# Side-chain changes in a nanobody directed at a transglutaminase-like protease

The starting design was a nanobody (VHH) seated against a largely helical patch of a transglutaminase-like putative cysteine protease from Pseudomonadota. All structures were modelled, and every effect on binding is a prediction drawn from them, not a measurement.

Target sequence: MAEKILKDEILDGSAFEVVLGSRYCDTDRLADFAWKNFSATPLGWPRVQAIVDFVHSRIVFNYEKADPLRTAFGGFNDRTGVCRDFAHLAITLCRCMSIPTRYCTGYLGDIGVPKDPNPMDFSAWCEVYFSGRWCTVDARHNTPRIGRILMATGRDATDVDLSTAFGPAVMKRFEVATEELTG

Starting nanobody: QVQLVESGGGLVQAGGSLRLSCAASGRSLSGYSMAWFRQAPGKEREFVAAVQWDGRTHYADSVKGRFTISRDNAKNTVFLQMNSLKPEDTAVYYCAAGPGLTPDSVGGIVLYWGQGTQVTVSS

In silico complex, binder last:
Amino acid sequence: MAEKILKDEILDGSAFEVVLGSRYCDTDRLADFAWKNFSATPLGWPRVQAIVDFVHSRIVFNYEKADPLRTAFGGFNDRTGVCRDFAHLAITLCRCMSIPTRYCTGYLGDIGVPKDPNPMDFSAWCEVYFSGRWCTVDARHNTPRIGRILMATGRDATDVDLSTAFGPAVMKRFEVATEELTG
Amino acid sequence: QVQLVESGGGLVQAGGSLRLSCAASGRSLSGYSMAWFRQAPGKEREFVAAVQWDGRTHYADSVKGRFTISRDNAKNTVFLQMNSLKPEDTAVYYCAAGPGLTPDSVGGIVLYWGQGTQVTVSS
Repeated sequence: MAEKILKDEILDGSAFEVVLGSRYCDTDRLADFAWKNFSATPLGWPRVQAIVDFVHSRIVFNYEKADPLRTAFGGFNDRTGVCRDFAHLAITLCRCMSIPTRYCTGYLGDIGVPKDPNPMDFSAWCEVYFSGRWCTVDARHNTPRIGRILMATGRDATDVDLSTAFGPAVMKRFEVATEELTG
Repeated sequence: QVQLVESGGGLVQAGGSLRLSCAASGRSLSGYSMAWFRQAPGKEREFVAAVQWDGRTHYADSVKGRFTISRDNAKNTVFLQMNSLKPEDTAVYYCAAGPGLTPDSVGGIVLYWGQGTQVTVSS
């Protein structure tokens, strides 16, 4: 599906930015791996899910292993990282398969799941363009989650900084956070 | 979280038959290739059979004609019918799932492994 959409329908006039490599999404280093391992799946969402399952299983989440210089290929090799590393690898593998993706950052509350003891719950994930809309994909958690506040999007983490992320989206976060206590 | 659980193993006399089952839980694996591998004591794990998402099958030469792999996507289950069993078929049999378990990608990624089920063929 996503591969056909790119072939027959141009996204919002920005198609190249969501399917080409970037500073942290080094598609040139993962293209052969991606083709070998994901080309045999059904096209469309099944392929996206296979990529997400792989990334979820490949990288072990570890706050102490955060590295602002790590690329998608770095995360693939190191097998450790934080939310940005999951997002970068998922984005990179999707782009290798010509699936339009973008990097997302924002707030993810602990609604419907056990509370995370960290004092701040900012997160990174990605979105895949699918039939005219952007769909949330989160390889770190690899389950449906609610309570997301999208603050910024870009090609990869380079395009998103904290000052940009705190714009208009911050106002809606307060209401979502108060509902978390019932879970 | 996807889990694979094998069943149907046991002891059987040479020439006999067994049917292995592998039930997947957590979510549907209908878009994946499913496979069976086996490992005899002191040997490396080896490919036995695979069935792709579209139903195409592939078999190791050592089992061709004797084993049949099939899947039931509604039950999220893959089966291995083993006929004309030989003592050399004795092994732990593992269920596997992944996107790259196709005839073109032998040795591709296995995302999920089962715990294994023992098959012992006595002479």

Numbering runs sequentially along each chain, without an antibody scheme. In CDR1, R27 formed a salt bridge with target D53 and lay against target Q49, while Y32 hydrogen-bonded to the same aspartate and rested on target A50. W53 of CDR2 reached target A40 and P42. In CDR3, P99, I109 and L111 together covered target F33, F38 and F54, the I109 backbone hydrogen-bonded to target N37, and Y112 hydrogen-bonded to target D53. Each round altered the incumbent, the best design so far, and was judged against it.

1. The first round combined P99L and Y112K, replacing the proline against target F38 and the tyrosine bonded to target D53. The pair was expected to hurt binding severely. No reliable pose emerged, so the contacts offered no explanation, and neither change could be singled out.

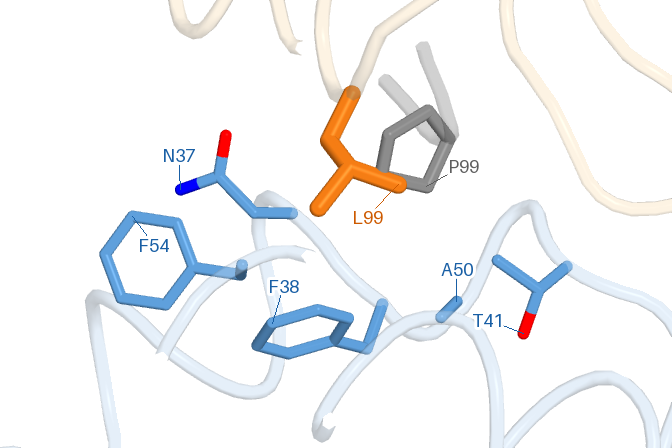
P99L beside target F38 and F54, with the old side chain gray, the new one orange and target residues blue. Only one of the repeated predictions is pictured each time, with dashes for its possible hydrogen bonds; the text counts only contacts that most of the models share.

2. G31N altered a CDR1 glycine that grazed target P42, and L111D a leucine lying against target D53 and F54. Together they were expected to hurt greatly. The variant could not be placed with confidence, plausibly because a carboxylate suits neither a neighbouring acid nor an aromatic face.

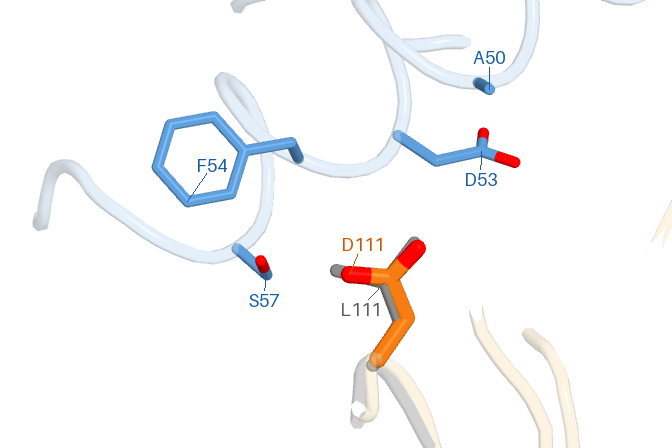
L111D, laid onto the incumbent's pose, near target D53 and F54.

3. G108D gave a side chain to a CDR3 glycine that only brushed target N37. This change alone was expected to hurt badly, and it left no dependable pose. The loop may need the small size or backbone freedom of glycine, or may tolerate charge poorly here.

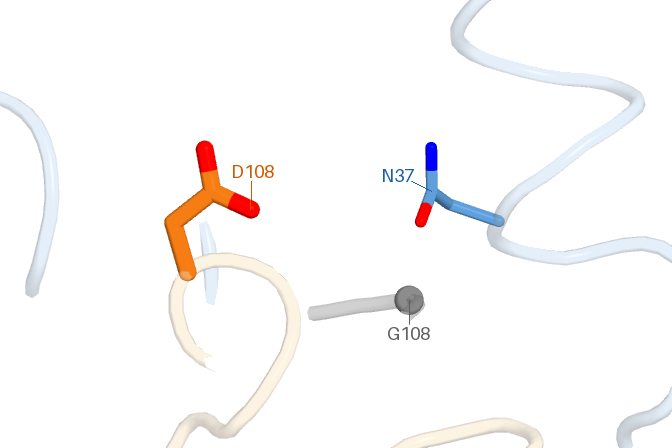
G108D, superimposed on the incumbent's pose, beside target N37.

4. Q52R replaced a CDR2 glutamine that had no lasting contact with the target. It was expected to help, and the variant became the incumbent. The longer, positively charged arginine just reached target A40, too light a contact to explain the gain.

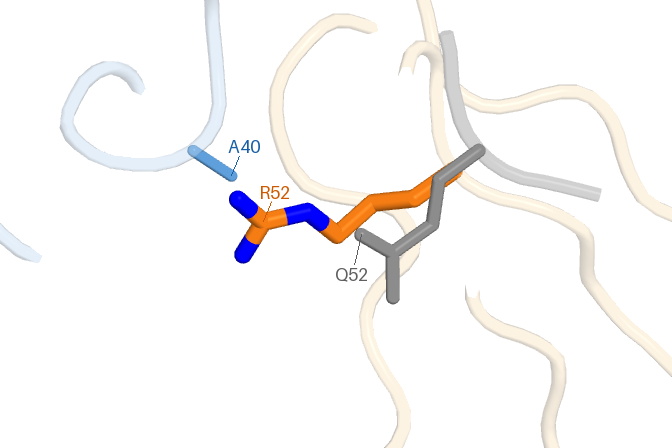
Q52R beside target A40.

5. In CDR3, P99S removed the proline resting on target F38, while T102I replaced a threonine that skimmed target A40. The combination was expected to hurt considerably and gave no trustworthy pose. Serine lacks the rigid, nonpolar ring of proline, which may have mattered, although the isoleucine could also have been responsible.

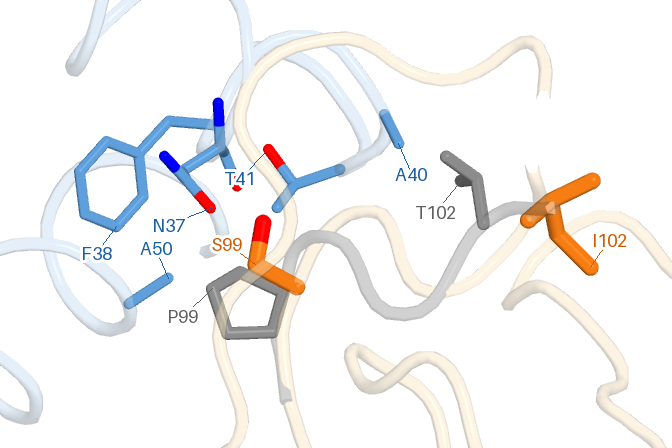
P99S and T102I, overlaid on the incumbent's pose, near target F38 and A40.

6. P99L was paired with G107S, the proline having lain against target F38 and the glycine lightly against target K36 and N37. These changes were expected to hurt and were dropped. L99 packed against target N37 and F38, and S107 kept the glycine's faint contacts. Since packing survived, the cost may have lain in loop shape, which proline and glycine both influence.

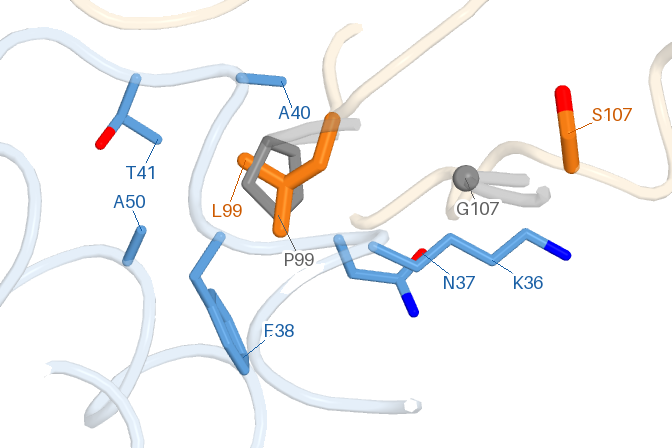
P99L and G107S near target K36, N37 and F38.

7. G108D, at the glycine bordering target N37, was tried with R52 now present. Again it was expected to hurt severely. No credible pose was found, suggesting that the CDR2 arginine could not offset a difficulty within CDR3.

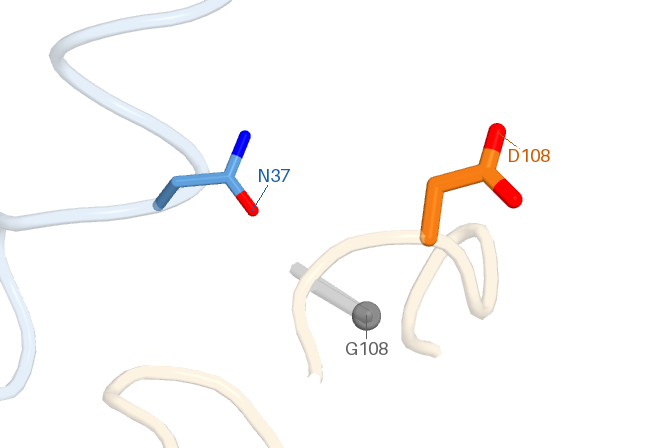
G108D, placed on the incumbent's pose, next to target N37.

8. P99L accompanied I109T, changing both the proline on target F38 and the isoleucine spanning target F33, N37 and F54. The pair was expected to hurt a great deal, and its placement was uncertain. Threonine keeps the branching of isoleucine but adds a hydroxyl, probably a poor match for phenylalanine rings, though its effect was not isolated.

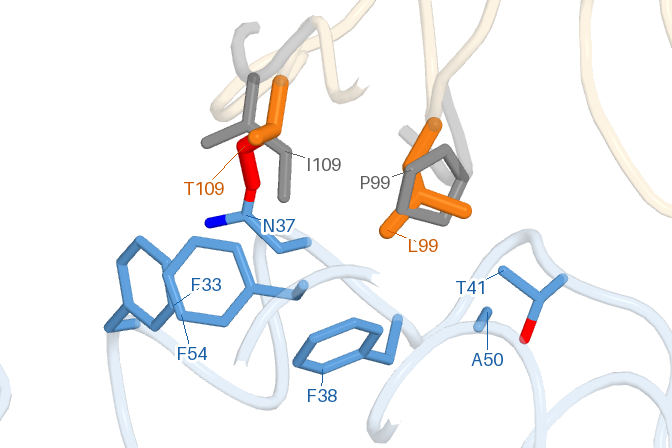
P99L and I109T among target F33, N37, F38 and F54.

9. Y32W enlarged the tyrosine that touched target A50 and bonded to target D53, while P99A trimmed the proline on target F38. Expected to hurt markedly, the changes yielded no reliable pose. Loss of the tyrosine hydroxyl, loosening of CDR3, or both could account for this.

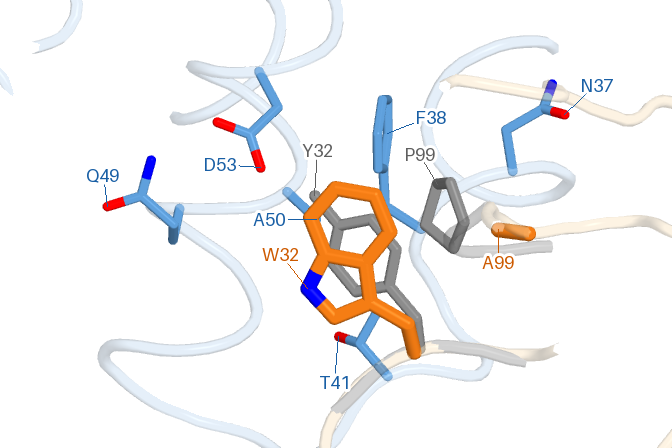
Y32W and P99A, laid onto the incumbent's pose, near target F38, A50 and D53.

10. R27Y and Y32H replaced the CDR1 partners of target D53, the salt-bridging arginine and the hydrogen-bonding tyrosine. This round was expected to hurt heavily, with no dependable placement. Tyrosine carries no positive charge and histidine has a shorter reach than tyrosine, so the aspartate may have been left poorly paired.

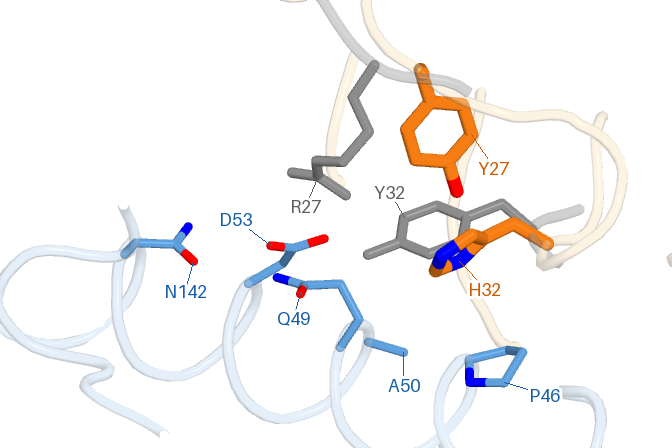
R27Y and Y32H near target Q49, A50 and D53.

11. P99L and I109P changed the residues covering target F38 and target F33, N37 and F54, respectively. They were expected to hurt severely, and no convincing pose resulted. A proline at position 109 would shrink the hydrophobic side chain and constrain the backbone, perhaps compounding the loss of P99.

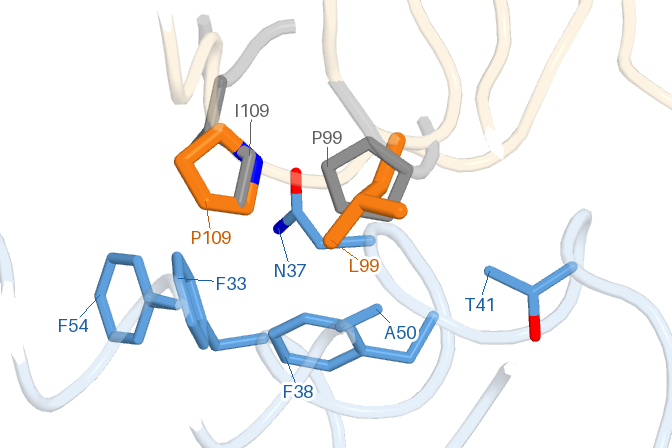
P99L and I109P, overlaid on the incumbent's pose, near target F33, F38 and F54.

12. L111I exchanged a leucine, which in the incumbent rested on target F54, for its isomer. The change was expected to help and was carried forward with R52. I111 lay against both target D53 and F54, and the binder's Y112 gained packing against that aspartate. Branching closer to the backbone apparently improved the fit while keeping the position nonpolar.

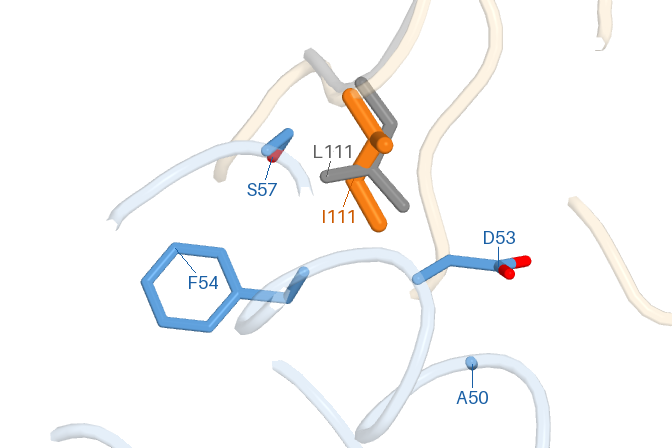
L111I beside target D53 and F54.

13. W53Y replaced the tryptophan that bonded to the backbone of target A40 and covered target T41 and P42; G100N replaced a CDR3 glycine grazing target N37. The pair was expected to help, and both entered the incumbent. Y53 lost the hydrogen bond but packed along target A40, T41 and P42. N100 bonded to the backbone of target K36 and touched target N37 and A40, while the binder's V106 gained a backbone hydrogen bond to target K36. The added polar contacts may explain the gain, but neither change was tested alone.

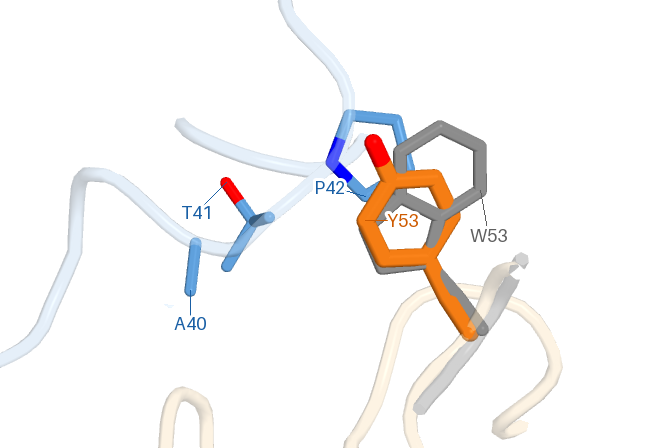
W53Y against target A40, T41 and P42.

14. I109V shortened the isoleucine then touching target F33, N37, F38 and F54, and Y112W replaced the tyrosine that both bonded to and leaned on target D53. Together they were expected to help, so both were kept. V109 gave up target F38 but retained the other contacts, including its backbone bond to target N37. W112 packed against target D53 without a hydrogen bond. Elsewhere, R27 lost its packing against target Q49, and V106 its backbone bond to target K36. These losses do not explain the improvement, although the broader indole may have fitted the helix better.

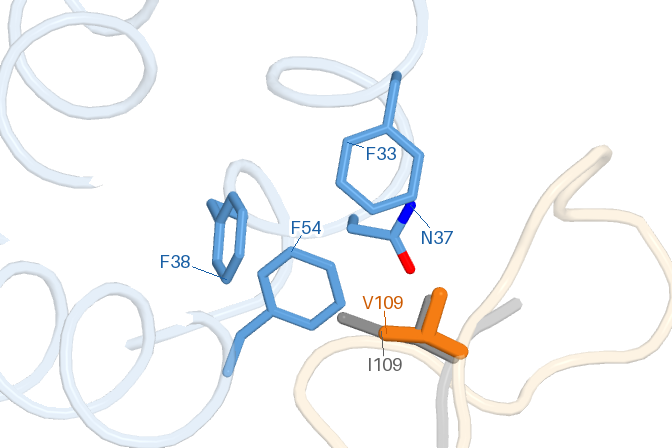
I109V among target F33, N37, F38 and F54.

15. G108D was applied to the remodelled CDR3, where the glycine still made only slight contact with target N37. It was expected to hurt greatly and gave no reliable pose. The same result in three backgrounds pointed to a local intolerance of aspartate.

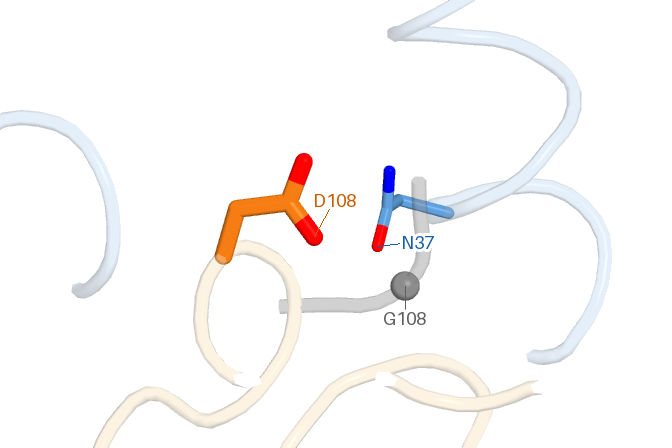
G108D, superimposed on the incumbent's pose, near target N37.

16. R56S changed a CDR2 arginine without persistent target contact, and V106P a CDR3 valine lying against target K36. The pair was expected neither to help nor to hurt appreciably, and the incumbent stood. Neither new residue held a stable contact, suggesting that the valine's packing contributed little.

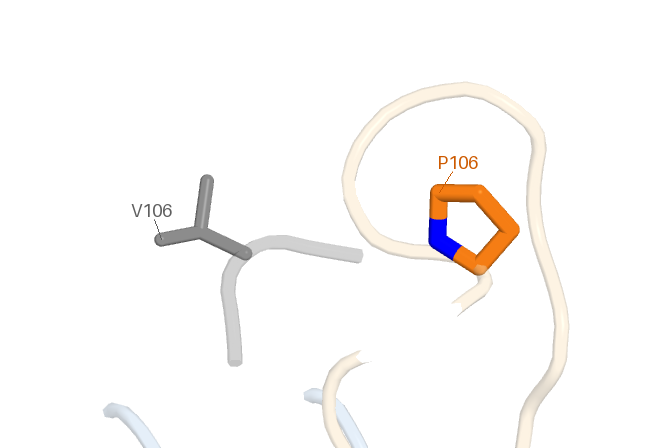
V106P, with the old binder laid onto the new pose and no target residue near enough to be drawn.

The best design was that of round 14, carrying Q52R, W53Y, G100N, I109V, L111I and Y112W. It was predicted to bind far better than the starting nanobody, and its interface was modelled with confidence.

Final nanobody: QVQLVESGGGLVQAGGSLRLSCAASGRSLSGYSMAWFRQAPGKEREFVAAVRYDGRTHYADSVKGRFTISRDNAKNTVFLQMNSLKPEDTAVYYCAAGPNLTPDSVGGVVIWWGQGTQVTVSS

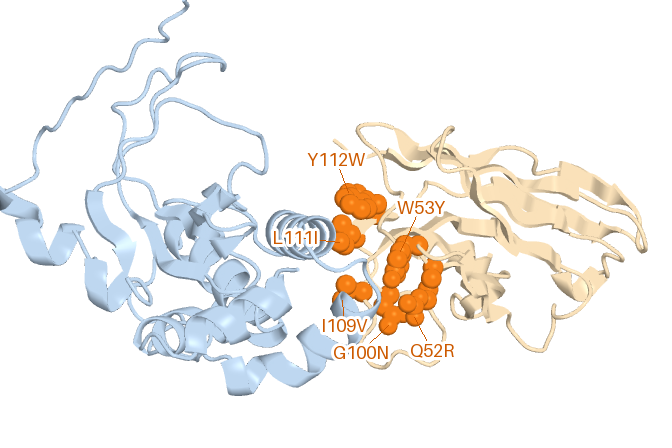
The final complex, with the target pale blue, the binder pale orange and side chains that differ from the start as orange spheres.

The predictions favoured a binder that covered target F33, F38 and F54 with compact nonpolar side chains: proline at 99, valine at 109 and isoleucine at 111. Around target D53 they favoured the positive charge of R27, the hydrogen-bonding ring of Y32 and a large aromatic residue at 112. Along target K36 to P42, the preferred binder offered R52, an aromatic ring at 53 and a hydrogen-bonding N100, while the backbones of G107 and V109 bonded to target N37.

The clearest change to avoid was aspartate in place of the binder's G108. On the less direct evidence of paired changes, the predictions also disfavoured replacing P99, putting threonine or proline at 109, introducing aspartate at 111 or lysine at 112, and disturbing the CDR1 partners of target D53.